A largely helical protein surface poses a mixed chemical problem: a binder has to cover exposed hydrophobic side chains while finding partners for the amides, histidines and charges between them. Here that surface belonged to a phage protein from Sphingobacterium, possibly a single domain of it, and the binder was an antibody Fv. The structures and binding changes described are a computational model's predictions, not observations.

Target: MKKQNSRILDLKEVGFTDLEGNFTAINFDQKDLGNTLFKNAQSIEMDAFAKAIHTDGKAELNEVVEGELISMVQHMYQHRVSQALIETIKKIK

Starting binder: VH: EVQLQQSGAELVRPGASVKLSCTASGFTSTLGSLHWVKQRPEQGLEWIGRIVLNNGDIRYAPKFQDKATITADTSSNTAYLQLSSLTSEDTAVYYCTRVEFPKGYYLRYWGQGTTLTVSS VL: DIQMTQTTSSLSASLGDRVTISCRASQDIYNVLNWYQQKPDGTVKLLIYYAKRLQSGVPSRFSGSGSGTDYSLTISNLEQEDIATYFCQQEFEPPFTFGGGTKLEIK

Predicted complex (target, then binder):
């Protein structure tokens, strides 16, 4: 049962940490990403997620959205980008 | 209807290289990825690697990093798998499989497989 | 690398039976799991994606369940055409590994 704080994926927190520990954020086009997710959504939950990404650059995660998002990005983006999103999702509690 | 047509069976000598092909026909989308999978006789499936169709990003399984080279020609809707320094361990059926996301549908297609025999 | 384990390599059942094939991941794969059917002639097709979603054109007697690390494929009302080997695959993190397969035979 998920009874803690809302889990939020914020695109500004997605990026790369180099071996020196320096973080570099990925420069997402949040409207383009939101539109891509929305056009390819396979659930009502993903529709809502996509709209929030489009509008706010951040959105609430849940079990349905996590898997659908991870699957889409694995087949759509460069490995570096997909991995950065996945690692961020893993860190969000 | 999308179909994946793979190149014909190959019989090659150890130490040689081979290039297998996989051509998509029918309606296709650039949104998705194409993967190569190995199946040795009476064994399971091994993921070799994949290419993301819209940007050309390639990823290999570590076991195949120095064995396989994946390329694609978007103008002909054809992907290639090149295998180098062939040994008897490379004798297998090689499948291509493609994921597309047209209009919010997850679609996955498989080719018919290409049999590669490495024999001295 | 994520290991996918199908502990049952071979399964024998009668026509009309309900059979369940298990798949375990070595870590949480967030329901990014596919089930495939490989017929004896080598033909492979997708049955289930996102752990539970039925691929278009697949009979409804096939269903998927599970979450986290434990997943299952269920075939209700087993038919002769279901003779095949069934593989799970995770697509959560590359390499996108497969389970070892479960060969289903009709006794």
């Amino acid at each position: 049962m998920k009874k803690q704080n809302s889990r939020i994926l914020d695109l500004k927190e997605v990026g790369f940490t180099d071996l020196e520990g320096n973080f570099t954020a990925i420069n997402f086009d949040q409207k383009d990403l939101g539109n891509t997710l929305f056009k390819n959504a396979q659930s009502i939950e993903m529709d809502a997620f996509a709209k929030a990404i489009h509008t706010d650059g951040k959105a609430e995660l849940n079990e349905v959205v996590e898997g659908e998002l991870i699957s889409m990005v694995q087949h759509m983006y460069q490995h570096r980008v997909s991995q950065a999103l996945i690692e961020t999702i893993k860190k969000i509690k | 209807e999308v179909q994946l047509q793979q190149s014909g069976a190959e019989l090659v000598r150890p130490g040689a290289s081979v290039k297998l092909s996989c051509t998509a026909s029918g309606f296709t989308s650039t949104l998705g990825s194409l993967h190569w999978v190995k199946q040795r006789p009476e064994q399971g499936l091994e993921w070799i690697g994949r290419i993301v169709l819209n940007n050309g990003d390639i990823r290999y399984a570590p076991k195949f990093q120095d064995k396989a080279t994946i390329t694609a020609d978007t103008s002909s809707n054809t992907a290639y798998l090149q295998l180098s320094s062939l040994t008897s361990e490379d004798t297998a059926v090689y499948y291509c499989t493609r994921v597309e996301f047209p209009k919010g549908y997850y679609l996955r297609y498989w080719g018919q497989g290409t049999t590669l025999t490495v024999s001295s | 690398d994520i290991q996918m384990t199908q502990t049952t390599s071979s399964l024998s059942a009668s026509l009309g039976d309900r059979v369940t094939i298990s798949c375990r991941a070595s870590q949480d794969i967030y329901n990014v799991l596919n089930w495939y059917q490989q017929k004896p002639d080598g033909t492979v097709k997708l049955l289930i994606y996102y752990a539970k979603r039925l691929q278009s054109g697949v009979p409804s007697r096939f269903s998927g369940s599970g979450s986290g690390t434990d997943y299952s494929l269920t075939i209700s009302n087993l038919e002769q055409e279901d003779i095949a080997t069934y593989f799970c695959q995770q697509e959560f993190e590359p390499p996108f590994t497969f389970g070892g397969g479960t060969k289903l035979e009709i006794k």

Heavy- and light-chain residues carry the prefixes H: and L:, numbered sequentially along each chain. Residues without a prefix are the target's, so H75 is a target histidine. Each mutant was compared with the parent, the best design up to that point.

Predicted affinity following H:S33Q turned out far lower. In CDR-H1, the serine had hydrogen-bonded to H75 and packed against it. Glutamine offers a longer polar arm, but this mutant could not be placed reliably on the target, leaving no contacts to explain the loss. The starting design remained the parent.

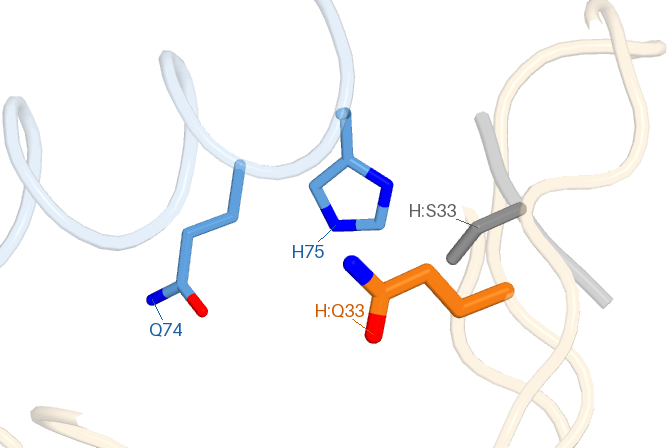
H:S33Q beside Q74 and H75, with the old side chain gray, the new one orange and target residues blue. Throughout, dashed lines are the polar contacts of just the one model drawn; only those that persist from model to model count as bonds in the text.

With L:F92H in place, modelled binding fell sharply, and the mutation was dropped. This CDR-L3 phenylalanine had lain against I70, I86 and K90 while its backbone hydrogen-bonded to Q74. The mutant's position on the target was uncertain, but a smaller, more polar ring was probably a poor cover for such aliphatic surface.

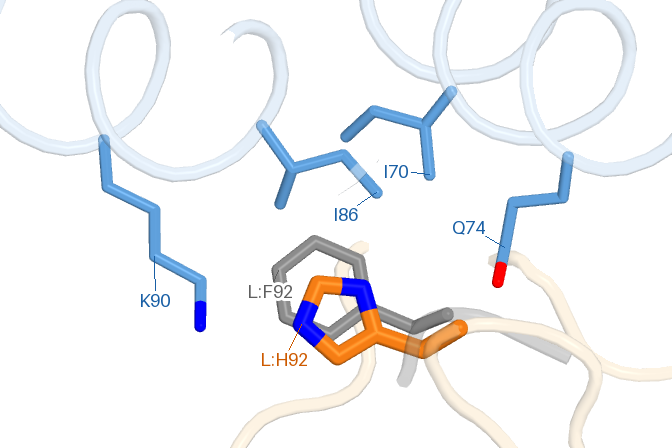
L:F92H with I70, Q74, I86 and K90.

Carrying H:L31I, the binder appeared to match the parent in predicted binding. The CDR-H1 leucine had only grazed N40, and isoleucine made no lasting contact. L:Y30 also slipped off I70 and L:Y50 off E68, without evident cost. The leucine stayed.

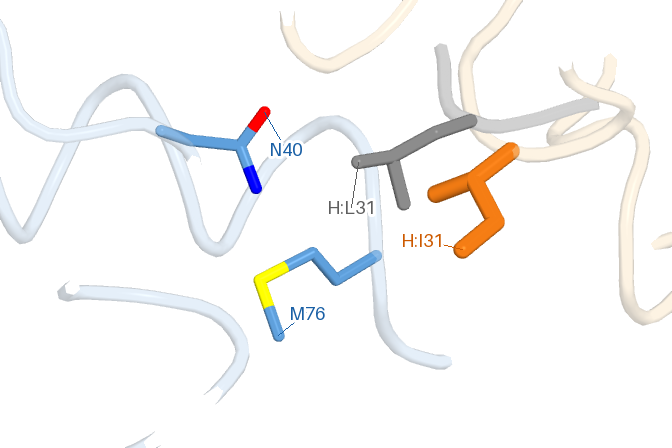
H:L31I with N40 and M76.

Adding L:E93H was expected to make binding weaker. The CDR-L3 glutamate had formed a salt bridge with K90, despite sitting near the like charge of E87. Histidine hydrogen-bonded to Q83 instead, and L:Y30 gained packing on K90. The salt bridge was apparently worth more than these gains and the relief of repulsion, so glutamate was retained.

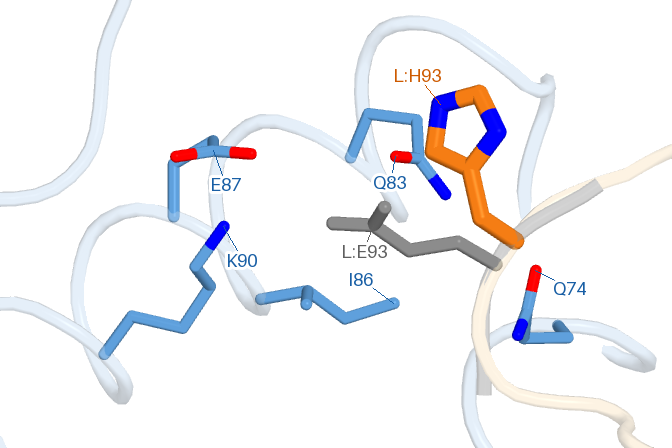
L:E93H among Q74, Q83, I86, E87 and K90.

Applied to this binder, H:R59Y was predicted to benefit binding. Both side chains packed on H79 from CDR-H2, and elsewhere L:R53 gained a hydrogen bond to Q42. A neutral aromatic ring may have been a better neighbour for the histidine than a flexible, positively charged arginine. This mutant became the parent.

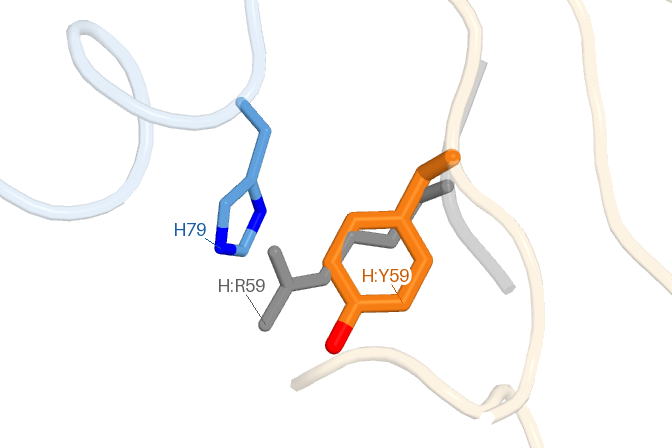
H:R59Y next to H79.

With H:Y106G introduced, computed affinity held steady. The CDR-H3 tyrosine had merely brushed Q42, S71 and H75, and glycine kept no stable contact. Around it, H:Y105 found the N40 backbone and L:R53 switched to the Q42 backbone, while H:G104 lost its bond to Q42 and H:V52 left H75. These exchanges seemingly balanced, and the parent was unchanged.

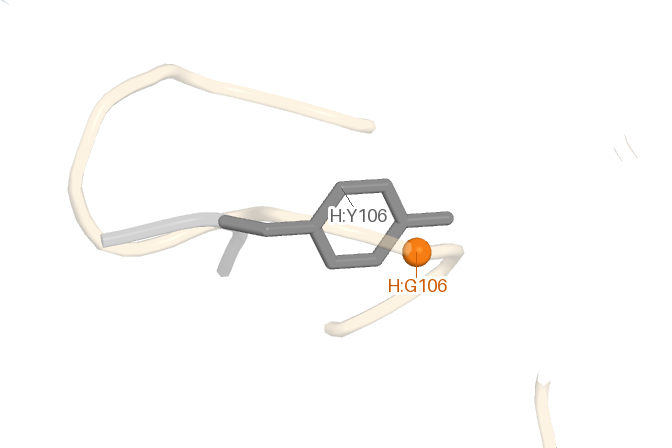
H:Y106G, with the old binder laid onto the new pose and no target residue close enough to draw.

Predicted affinity after H:N54S came out about the same. Asparagine and serine each made only glancing contact with M76, so shortening this CDR-H2 side chain presumably gave up little. The mutation was not kept.

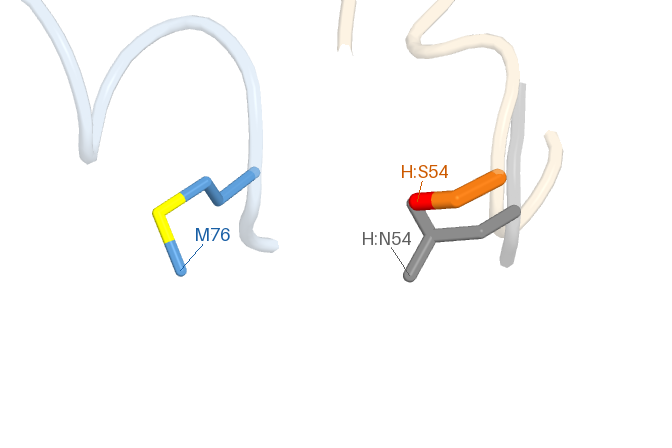
H:N54S near M76.

With L:P94L in place, modelled binding stayed level. Leucine packed on H79 as the CDR-L3 proline had, suggesting that either hydrocarbon could serve. H:F101 gained contact with M76 and H:Y105 with E68, whereas H:L31 lost M76, H:G104 lost Q42 and L:Y50 lost S71. Proline stayed.

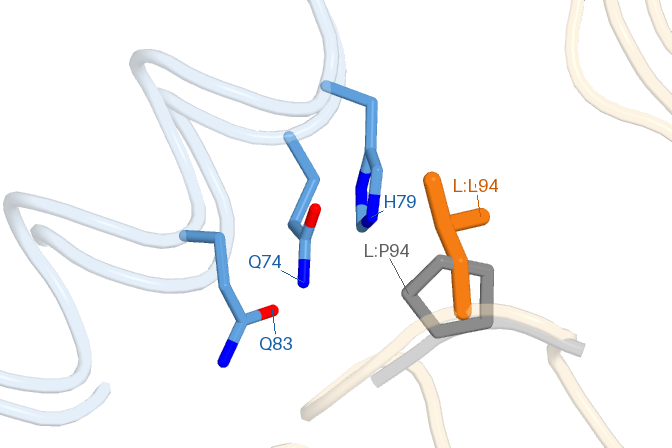
L:P94L with Q74, H79 and Q83.

The H:Y59H mutant appeared to equal the parent in computed binding. Histidine preserved the packing on H79, consistent with a preference for a largely uncharged ring rather than any need for tyrosine's hydroxyl. Tyrosine was carried forward.

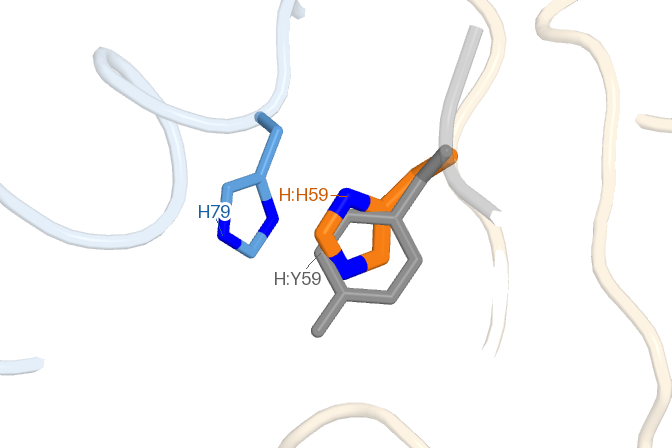
H:Y59H next to H79.

Adding L:R53K was expected to make little difference to binding. In CDR-L2, arginine had hydrogen-bonded to Q42 and formed a salt bridge with E68. Lysine bonded to the Q42 backbone without that bridge, and H:Y105 came off Q42. This ion pair thus seemed more dispensable than the one with K90, though arginine was retained.

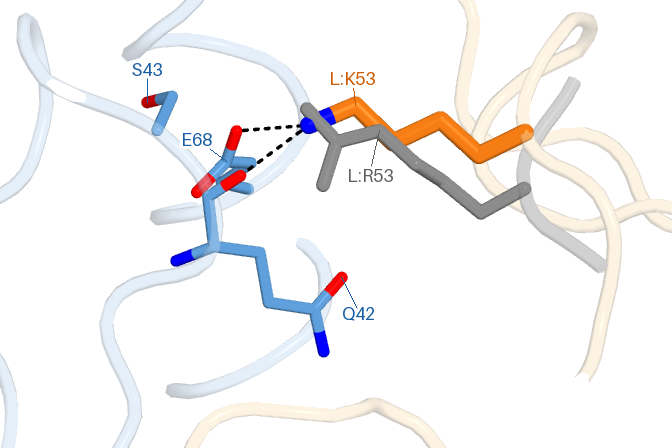
L:R53K with Q42, S43 and E68.

H:N54T was predicted to be neutral for binding. Threonine skimmed M76 just as asparagine had, while H:V52 lost its packing on H75 and H:Y105 its packing on Q42. The position looked indifferent to which small polar residue it held, and the parent stood.

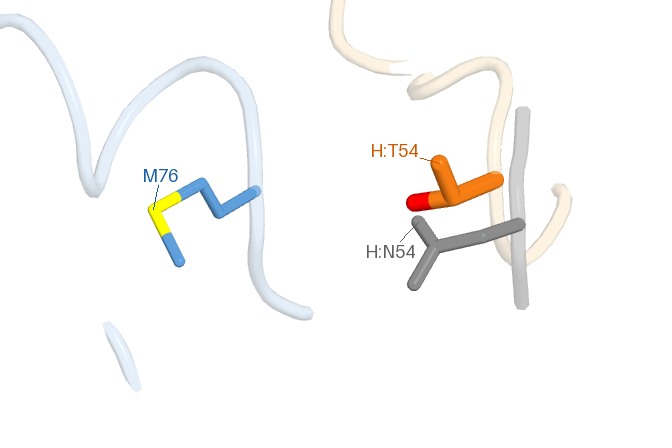
H:N54T near M76.

With H:S33Q introduced again, now alongside H:R59Y, computed affinity rose. Serine had packed on and hydrogen-bonded to H75; glutamine kept the packing, bonded to H75 through its own backbone, and reached the backbone of Q74. L:E91 gained a backbone hydrogen bond to Q74 and L:E93 a bond to Q83, although H:V52 left M76, H:Y105 left Q42 and L:V32 left S71. The richer polar network plausibly accounted for the gain, and this mutant became the parent.

Only H:R59Y separated this mutant from the first one. The contacts did not reveal why that mattered so much, but the reversal showed how strongly a prediction can depend on its background.

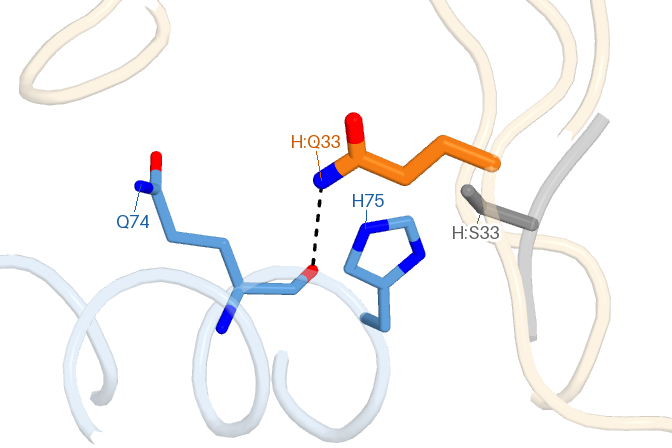
H:S33Q beside Q74 and H75.

Predicted affinity following H:P102G turned out higher. The CDR-H3 proline had made no consistent contact, whereas the glycine backbone hydrogen-bonded to Q42. Its neighbour H:K103 now bonded to the backbones of F38 and K39 and formed a salt bridge with D47, while H:V99 lost its packing on H75. Proline restricts backbone angles and lacks an amide hydrogen, so glycine probably let the loop settle against the target. This became the new parent.

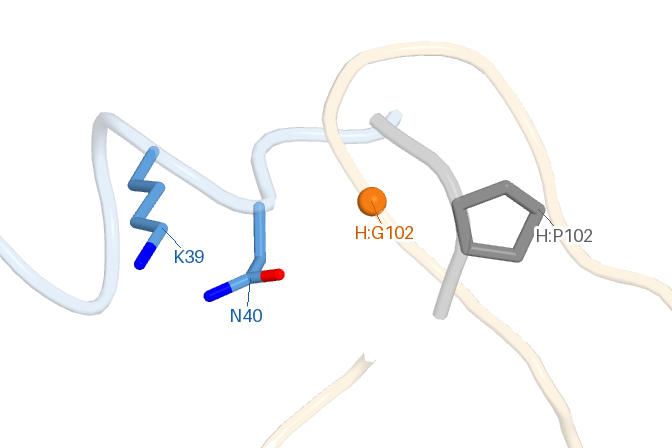
H:P102G with K39 and N40.

With L:Y49N in place, modelled binding stayed about level. This framework tyrosine had scarcely reached Q42, and the shorter asparagine held no contact, so there was presumably little to lose. H:Q33 gained packing on Q74 and H:L31 lost it on M76. The mutation was set aside.

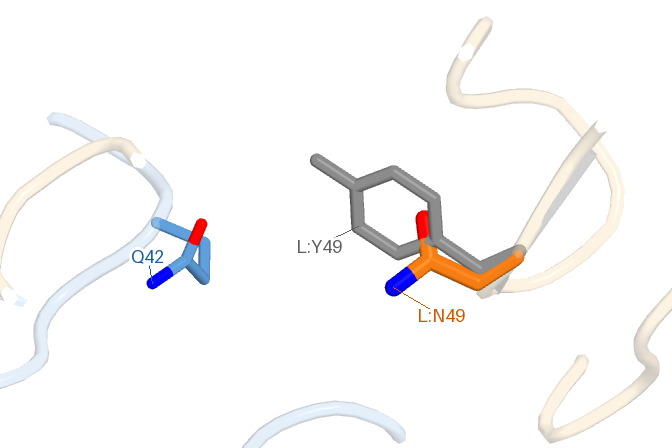
L:Y49N near Q42.

Carrying L:Y30Q, the binder appeared to fall far short of the parent in predicted binding. The CDR-L1 tyrosine had packed against E66, I70 and K90. No trustworthy arrangement emerged for the mutant, but a slender amide probably could not replace a broad ring lying across those side chains. Tyrosine stayed.

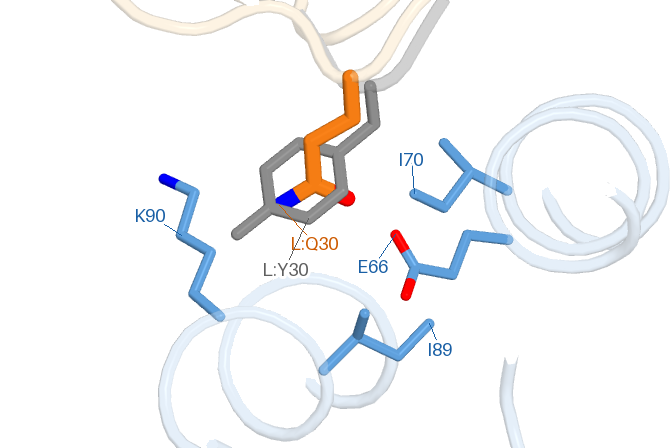
L:Y30Q, laid onto the earlier design's pose, with E66, I70, I89 and K90.

Adding L:P94T was expected to weaken binding. Proline had packed on H79, but threonine only grazed it and Q74. L:K52 gained a salt bridge with E63, and H:L31 lost contact with M76. Since leucine had been tolerated in an earlier parent, the likely cause was lost hydrophobic packing rather than a need for proline itself. The parent was retained.

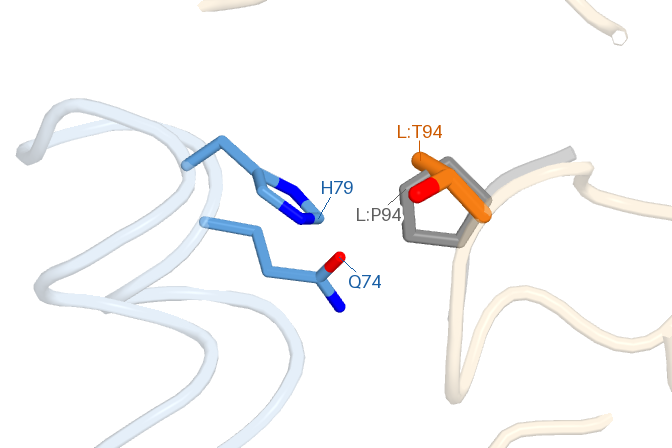
L:P94T with Q74 and H79.

The best design overall was therefore H:S33Q/H:R59Y/H:P102G, predicted to bind far better than the start, with a confidently modelled interface.

Final binder: VH: EVQLQQSGAELVRPGASVKLSCTASGFTSTLGQLHWVKQRPEQGLEWIGRIVLNNGDIYYAPKFQDKATITADTSSNTAYLQLSSLTSEDTAVYYCTRVEFGKGYYLRYWGQGTTLTVSS VL: DIQMTQTTSSLSASLGDRVTISCRASQDIYNVLNWYQQKPDGTVKLLIYYAKRLQSGVPSRFSGSGSGTDYSLTISNLEQEDIATYFCQQEFEPPFTFGGGTKLEIK

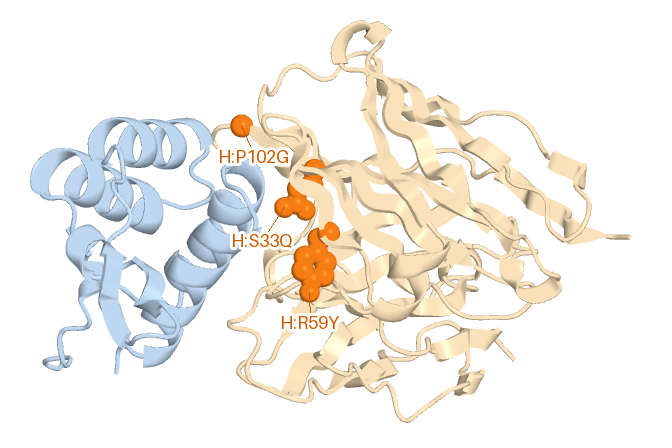
The final complex, target pale blue and binder pale orange, with side chains that differ from the start as orange spheres.

For this target, the predictions favored large aromatics at L:Y30 and L:F92 over the surface around I70 and K90, with an acid at L:E93 to pair with that lysine. At H79 they favored a ring at H:59, tyrosine or histidine, and a hydrophobic proline or leucine at L:94. Glutamine at H:33 suited Q74 and H75, though only with H:R59Y present. Glycine at H:102 appeared to let CDR-H3 engage the stretch from F38 to Q42 and bring H:K103 to D47. H:F101 also packed on N40, M72 and H75, but was never varied.

The substitutions tried at H:31, H:54, H:106, L:49 and L:53 mattered little. The predictions argued against smaller polar replacements for the light-chain aromatics around I70, giving up the K90 salt bridge, threonine at L:94, arginine at H:59 and a rigid proline at H:102.